Mutations in a minibinder against a HIT domain-containing protein

The target is a HIT domain-containing protein: MTDLPQSPKEAIFYEDEYVYACLALYPLTKGHTVIVWKERISDIHSLSDTEYGHLMHVVDRVRDALLRTLEVEKIYMMYMDEIKHVHWHLVPRYDEEGVNVLLHSPKQASDFSLANVVRGNIVDVDTRG

The starting binder is: HRRYTLVGKQTQQVGDRIVTNLVVIATDDDGNETEEDILIVRPASDPPDDRDEKTFEREVVRQ

Folding the sequences together gives this model.
């Protein structure tokens, strides 16, 4: 995909037929994750109710896995509609106020080993949401 | 499965971006509640467009 930054394969820690989640190639904070709808759909309002429900269920599961993996009290769910490809950002907030994480100048990441830890904390659908 | 209830909405500029924060209470199937923030971010230089905000607000209310 030429529109979204491409994280390396080892950064991907969740994938199903419709969605994948990976550590961001340009993280704002440690653990910054991108959840991508695989089919290139430009606007989230174009998803069917079933597709939207599945996407958000995955977002919830990944958010919970990040909370289990990281020692943070807050993860921002951010939708940035600039690329015309449905995706979510999950951005952990550590020790700064509010949405000031958006003022960071992100740098390209080179270590994606956290992906294996997050993957181990994802709970399947049979154990509740 | 989580049900969301919209309890607040604030819009502010952060740097060169406009951030709309939808403050929601997320309730799981066991009745546990957490307060969460859904941020919709766009460049301040773009024409106003609230279609995604309205989509999220509609989905929250539909629960």

Every structure and binding effect described here is a computer prediction, not a measurement.

Following L39E/R51G, how does the binder compare with the starting design? It is predicted to bind far worse, and cannot be placed reliably on the target. Binder L39, in strand 3, lies against target Y76, M78 and V99 and pairs its backbone with M77 and Y79, whereas R51, in the binder's helix, only grazes target H45. Burying a charge in a hydrophobic patch is the likelier cause, though the mutations are not separated. The starting design remains the current lead.

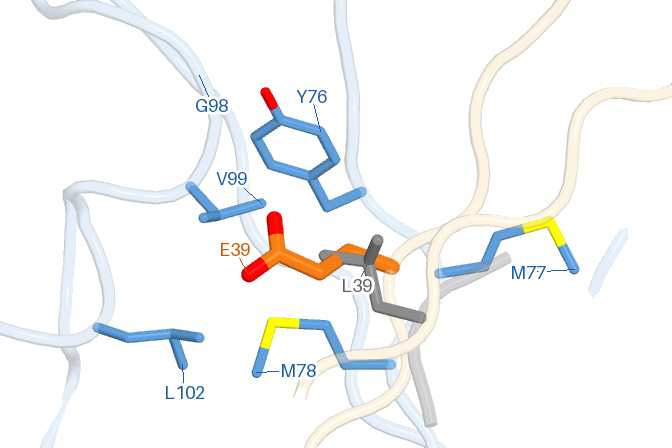
L39E laid onto the starting pose, with the old side chain gray, the new one orange, and target residues including Y76, M78 and V99 blue. Throughout, dashed lines are the polar contacts of just the one model drawn; the text follows the consensus of the predictions, so the two can differ.

If we swap in R17K/E59Q, does the binder hold onto the target any differently? Not really; predicted binding is about the same. In strand 2, lysine brushes target M80 much as arginine does. In the helix, Q59 still rests on target Y52 and removes a negative charge near target D49. That relief brings no evident benefit in this pair, which is not kept.

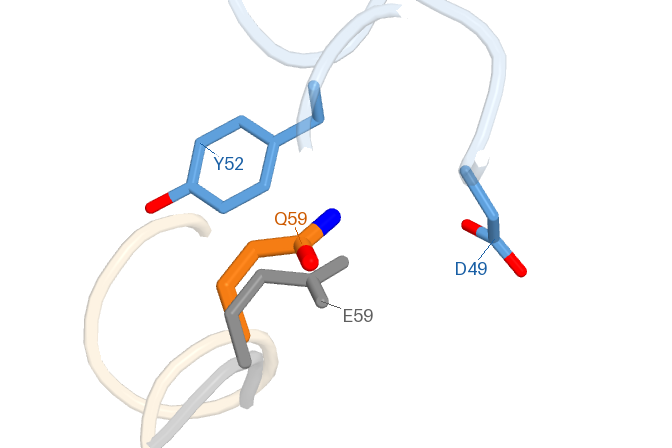
E59Q beside target D49 and Y52.

Does the T34D/E36L variant bind more tightly than the current lead? Yes, tighter binding is predicted. Both positions lie in strand 3. T34 hardly reaches target R63, but D34 forms a salt bridge with it, despite the nearby target D64. L36 gives up the glutamate's bridge to R63, yet stays against that residue and adds target M77. Binder E35 also gains a backbone hydrogen bond to R63 and a salt bridge with target K74. Moving the acid plausibly preserves charge pairing while freeing position 36 for hydrophobic contact. Both mutations are carried forward.

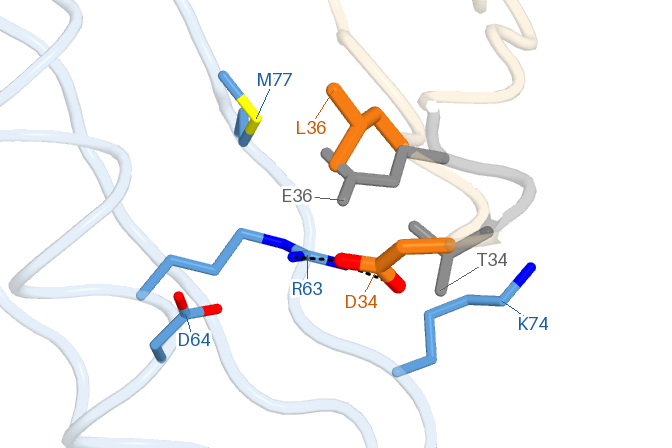
T34D/E36L with target R63, D64, K74 and M77.

Is I40F expected to increase affinity for the target? Yes, a large increase is expected. Isoleucine at this strand 3 position only skims target Y79, while phenylalanine settles against both Y79 and W88. The binder's helix also adjusts, with D52 meeting target I44 as F56 leaves I44 and Y79. This mutation stands alone and so earns the credit, probably because its larger ring fills space beside the target's aromatics. The variant becomes the current lead.

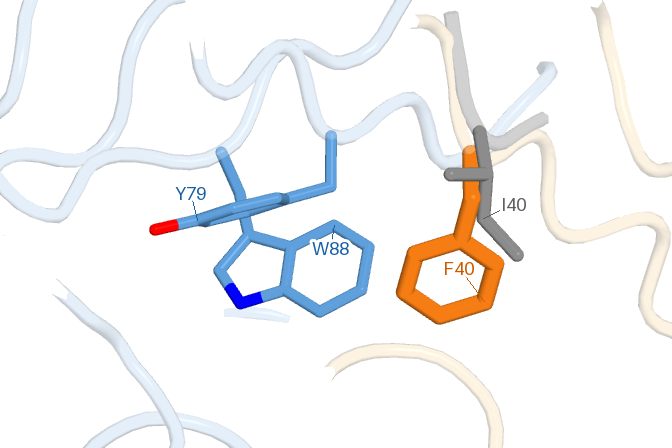
I40F beside target Y79 and W88.

What does T55H/F56I do to complex formation? It is predicted to disfavor it strongly. In the helix, H55 keeps the threonine's contacts with target H45 and Y52, and I56 touches target I44 and Y52 as well as the W88 that F56 meets. However, binder F40 loses W88. The altered helix may disturb that aromatic packing, though neither mutation can be blamed alone. The lead stays as it is.

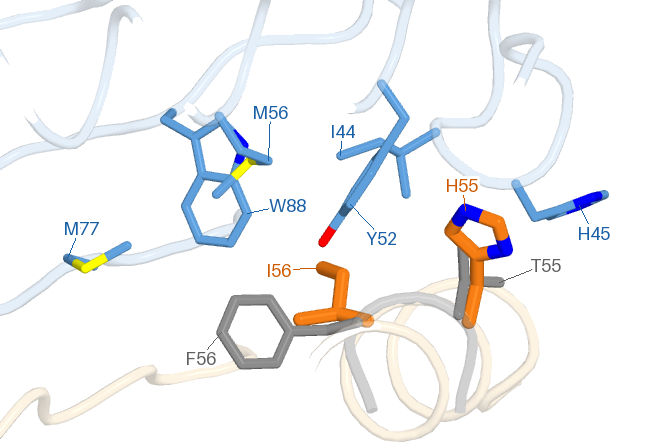
T55H/F56I among target I44, H45, Y52 and W88.

With F40D/V60A, how does binding compare with that of the current lead? It is computed to be far worse, and the pair is dropped. D40 loses target W88 and scarcely reaches Y79, while A60, in the helix, gives up faint contacts with target Y52 and M56. Binder D52 also comes away from target I44 and Y79. A short, charged side chain is presumably a poor substitute for a ring on this aromatic surface.

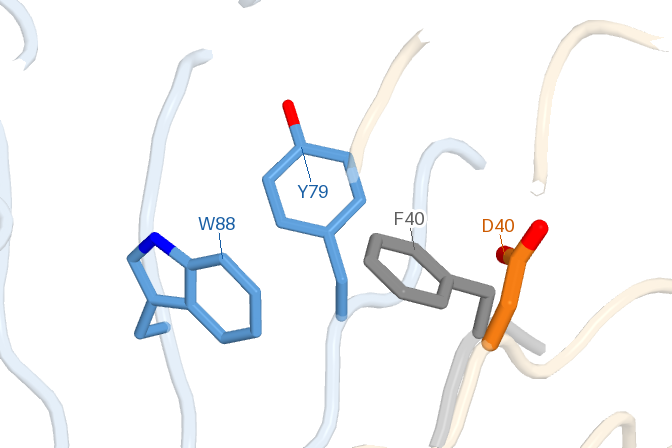
F40D beside target Y79 and W88.

Does swapping in F40Y/D52V change the binder's hold? Yes, it is predicted to lose much of its hold. Y40 keeps target Y79 and hydrogen bonds to target D81, but no longer lies against W88. In the helix, V52 removes a like charge near D81, yet trades packing against target I44 and Y79 for glancing contacts with I44 and H45. The hydroxyl may draw the ring out of place, or valine may support the helix less well. Neither mutation is kept.

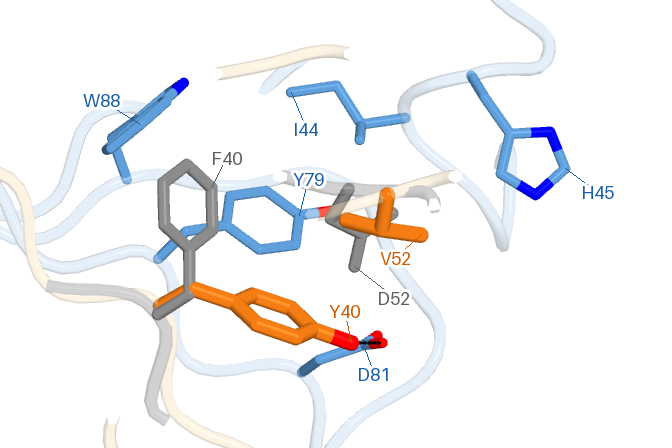
F40Y/D52V with target I44, H45, Y79, D81 and W88.

Does the D37L variant bind the target more tightly than the current lead? No, modelled binding is essentially unchanged. Leucine forfeits the salt bridge with target K74, but preserves the packing against K74 and Y76 and the backbone pairing of strand 3 with target M77. This suggests that the charge is dispensable when the side chain still covers the same surface. The lead retains D37.

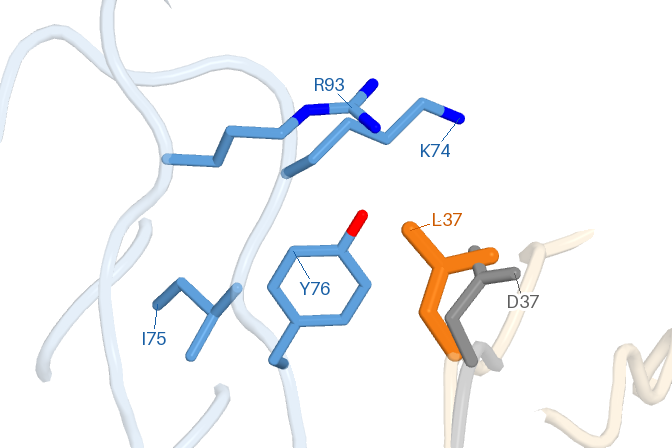
D37L near target K74, I75, Y76 and R93.

Should F40I/T55N be expected to raise affinity? No; a large decrease is expected. Back at isoleucine, position 40 loses target W88 and only brushes Y79. N55 hydrogen bonds to target H45 but lets go of Y52, and binder R51 gains a salt bridge with target D43. Given the effect of I40F alone, losing the ring probably explains much of the decline, and the new polar contacts do not make up for it. The lead is unchanged.

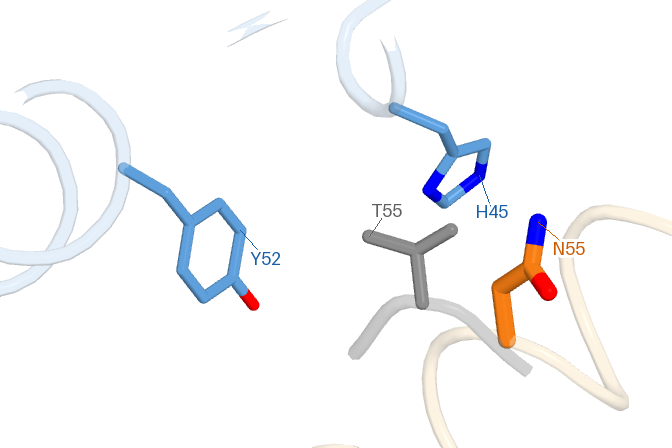
T55N beside target H45 and Y52.

How does D34T/E59R affect complex formation? Formation is predicted to be strongly disfavored. R59 replaces repulsion from target D49 with a salt bridge, hydrogen bonds to the backbone of target L47 and stays against Y52. On strand 3, however, T34 loses the bridge to target R63, and binder E35 loses its links to R63 and K74. Those losses seem to outweigh the attractive contacts of the arginine, and the pair is set aside.

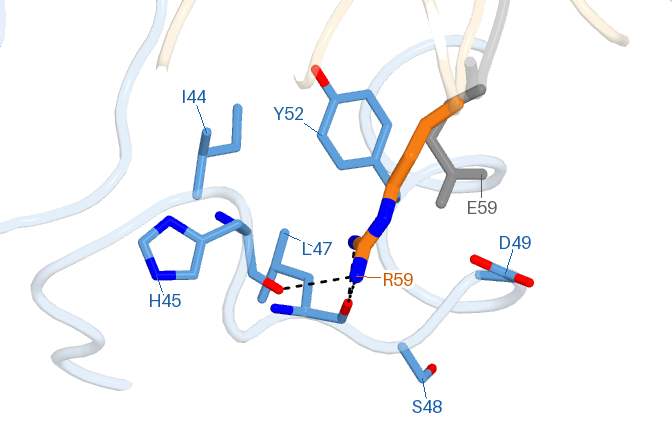
E59R with target L47, S48, D49 and Y52.

Following E59W, how does the binder measure up to the current lead? It is predicted to bind far worse. Tryptophan keeps target Y52 but leaves D49 for M56 and M77. Further along the helix, binder D52 loses its packing against target I44 and Y79. The bulky ring may reach new hydrophobic surface only by unseating the helix. The mutation is not carried forward.

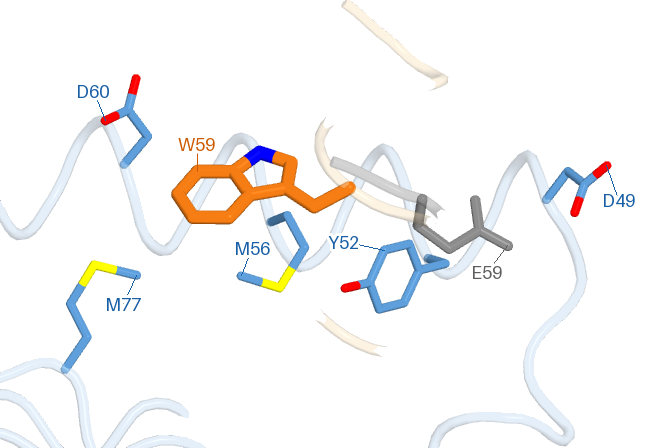
E59W among target D49, Y52, M56 and M77.

If we swap in Q12V/F56L, does the binder hold on any differently? Not really; the predicted hold is much as before. V12, in strand 1, loses a faint touch on target V99, and L56 gives up target W88 without finding a steady partner. Binder R51 gains salt bridges with target D43 and D81. Either the F56 contact matters little or such rearrangements offset its loss. The lead stays the same.

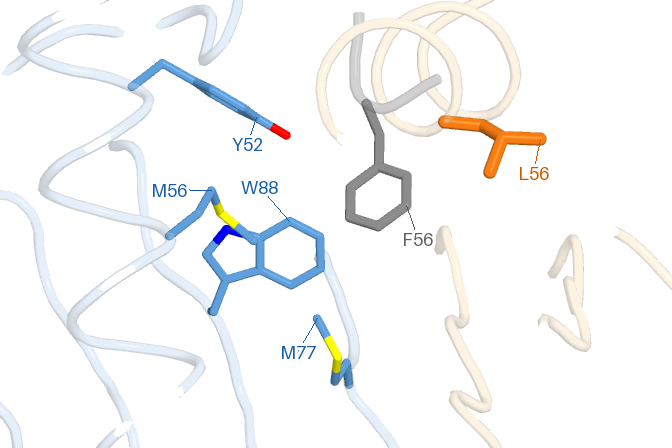
F56L with target Y52, M56, M77 and W88.

Is the D37A/R51V variant a tighter binder than the current lead? No; predicted binding is much weaker. A37 retains target Y76 and the backbone bond to M77, but loses both its packing and its salt bridge with target K74. V51 only grazes target H45, which R51 rests against. Since leucine is tolerated at 37, lost charge there is an unlikely sole explanation; reduced packing at either position fits better. Both mutations are dropped.

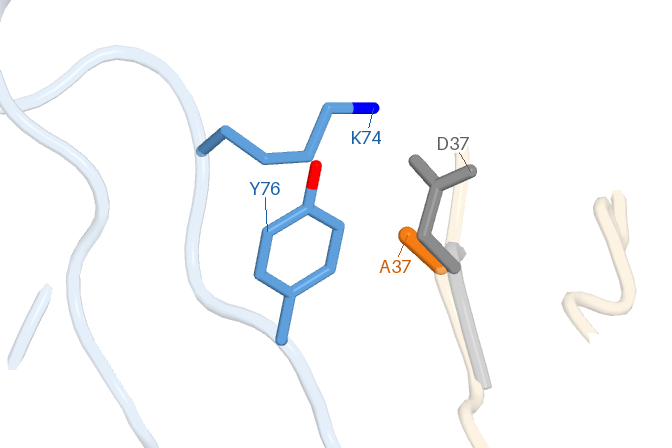
D37A beside target K74 and Y76.

Is D52I/V60W expected to increase affinity? No; a decrease is expected. I52 keeps target I44 and Y79 and lies against D81 without the aspartate's repulsion. W60 presses against target M56, D60 and M77, where valine only skims Y52 and M56. Binder E59 loses its packing against target D49, but the contacts do not clearly explain the result. The current lead stands.

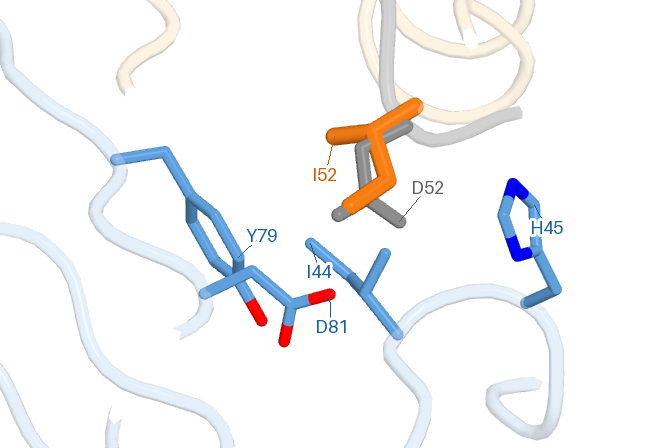
D52I among target I44, H45, Y79 and D81.

What is the effect of N21E/E59R on complex formation? Formation is predicted to be favored. In strand 2, N21 has no steady target contact, and E21 only brushes target Y76 and V99. R59 again turns repulsion from target D49 into a salt bridge and keeps Y52, now hydrogen bonding to the backbones of L47 and S48. Binder L36 also regains target M77, a contact lost with I40F. Arginine plausibly helps here because D34 is still present, unlike in D34T/E59R, though E21 may contribute. This variant becomes the current lead.

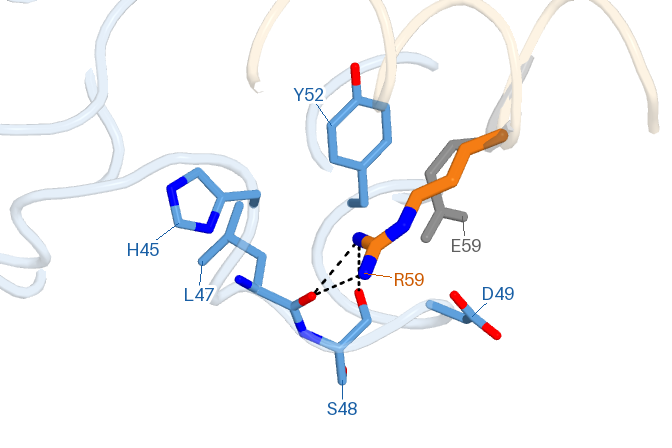
E59R with target H45, L47, S48, D49 and Y52.

After L36E/T55P, how does binding compare with that of the current lead? It is predicted to be far worse. E36 keeps target M77, but loses R63 and brings a like charge near target D60. P55 exchanges packing against target H45 and Y52 for I44 and Y79, with a backbone hydrogen bond to Y52. Binder R2 loses its bridge to D60, and binder R51 leaves H45. Charge repulsion and proline's tendency to distort helices could both contribute. Neither mutation is kept.

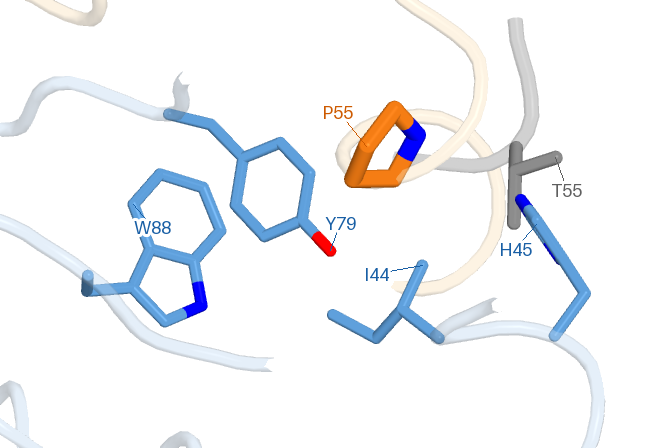
T55P, with the old binder laid onto the new pose, near target I44, H45, Y79 and W88.

The best design overall carries N21E/T34D/E36L/I40F/E59R and is predicted to bind far better than the start, with a confidently modelled interface: HRRYTLVGKQTQQVGDRIVTELVVIATDDDGNEDELDILFVRPASDPPDDRDEKTFERRVVRQ

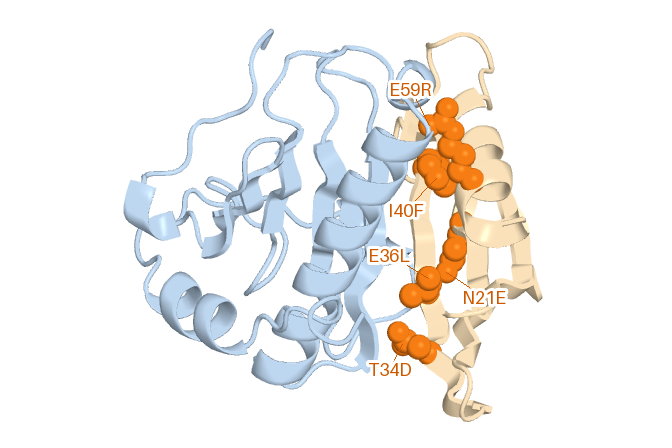
The whole final complex, with the target pale blue, the binder pale orange and side chains that differ from the start as orange spheres.

What does this target want from a binder? The predictions favor a strand that pairs its backbone with target M77 and Y79 through binder positions 37, 39 and 41. The clearest side-chain preference is phenylalanine at 40, against target Y79 and W88. Position 39 appears to need a hydrophobic residue facing target Y76, M78 and V99, while 37 accepts aspartate or leucine, both of which reach target K74.

Around that core, on the evidence of paired mutations, the predictions favor an acid at 34 for target R63, leucine at 36 for target R63 and M77, and, with D34 present, arginine at 59 for target D49 and the adjoining backbone. They also favor keeping binder R51, D52 and T55 over target I44, H45 and Y52. They argue against acids at 39 or 40, tryptophan at 59 and probably proline within the helix, and against gaining new contacts at the cost of those made by F40.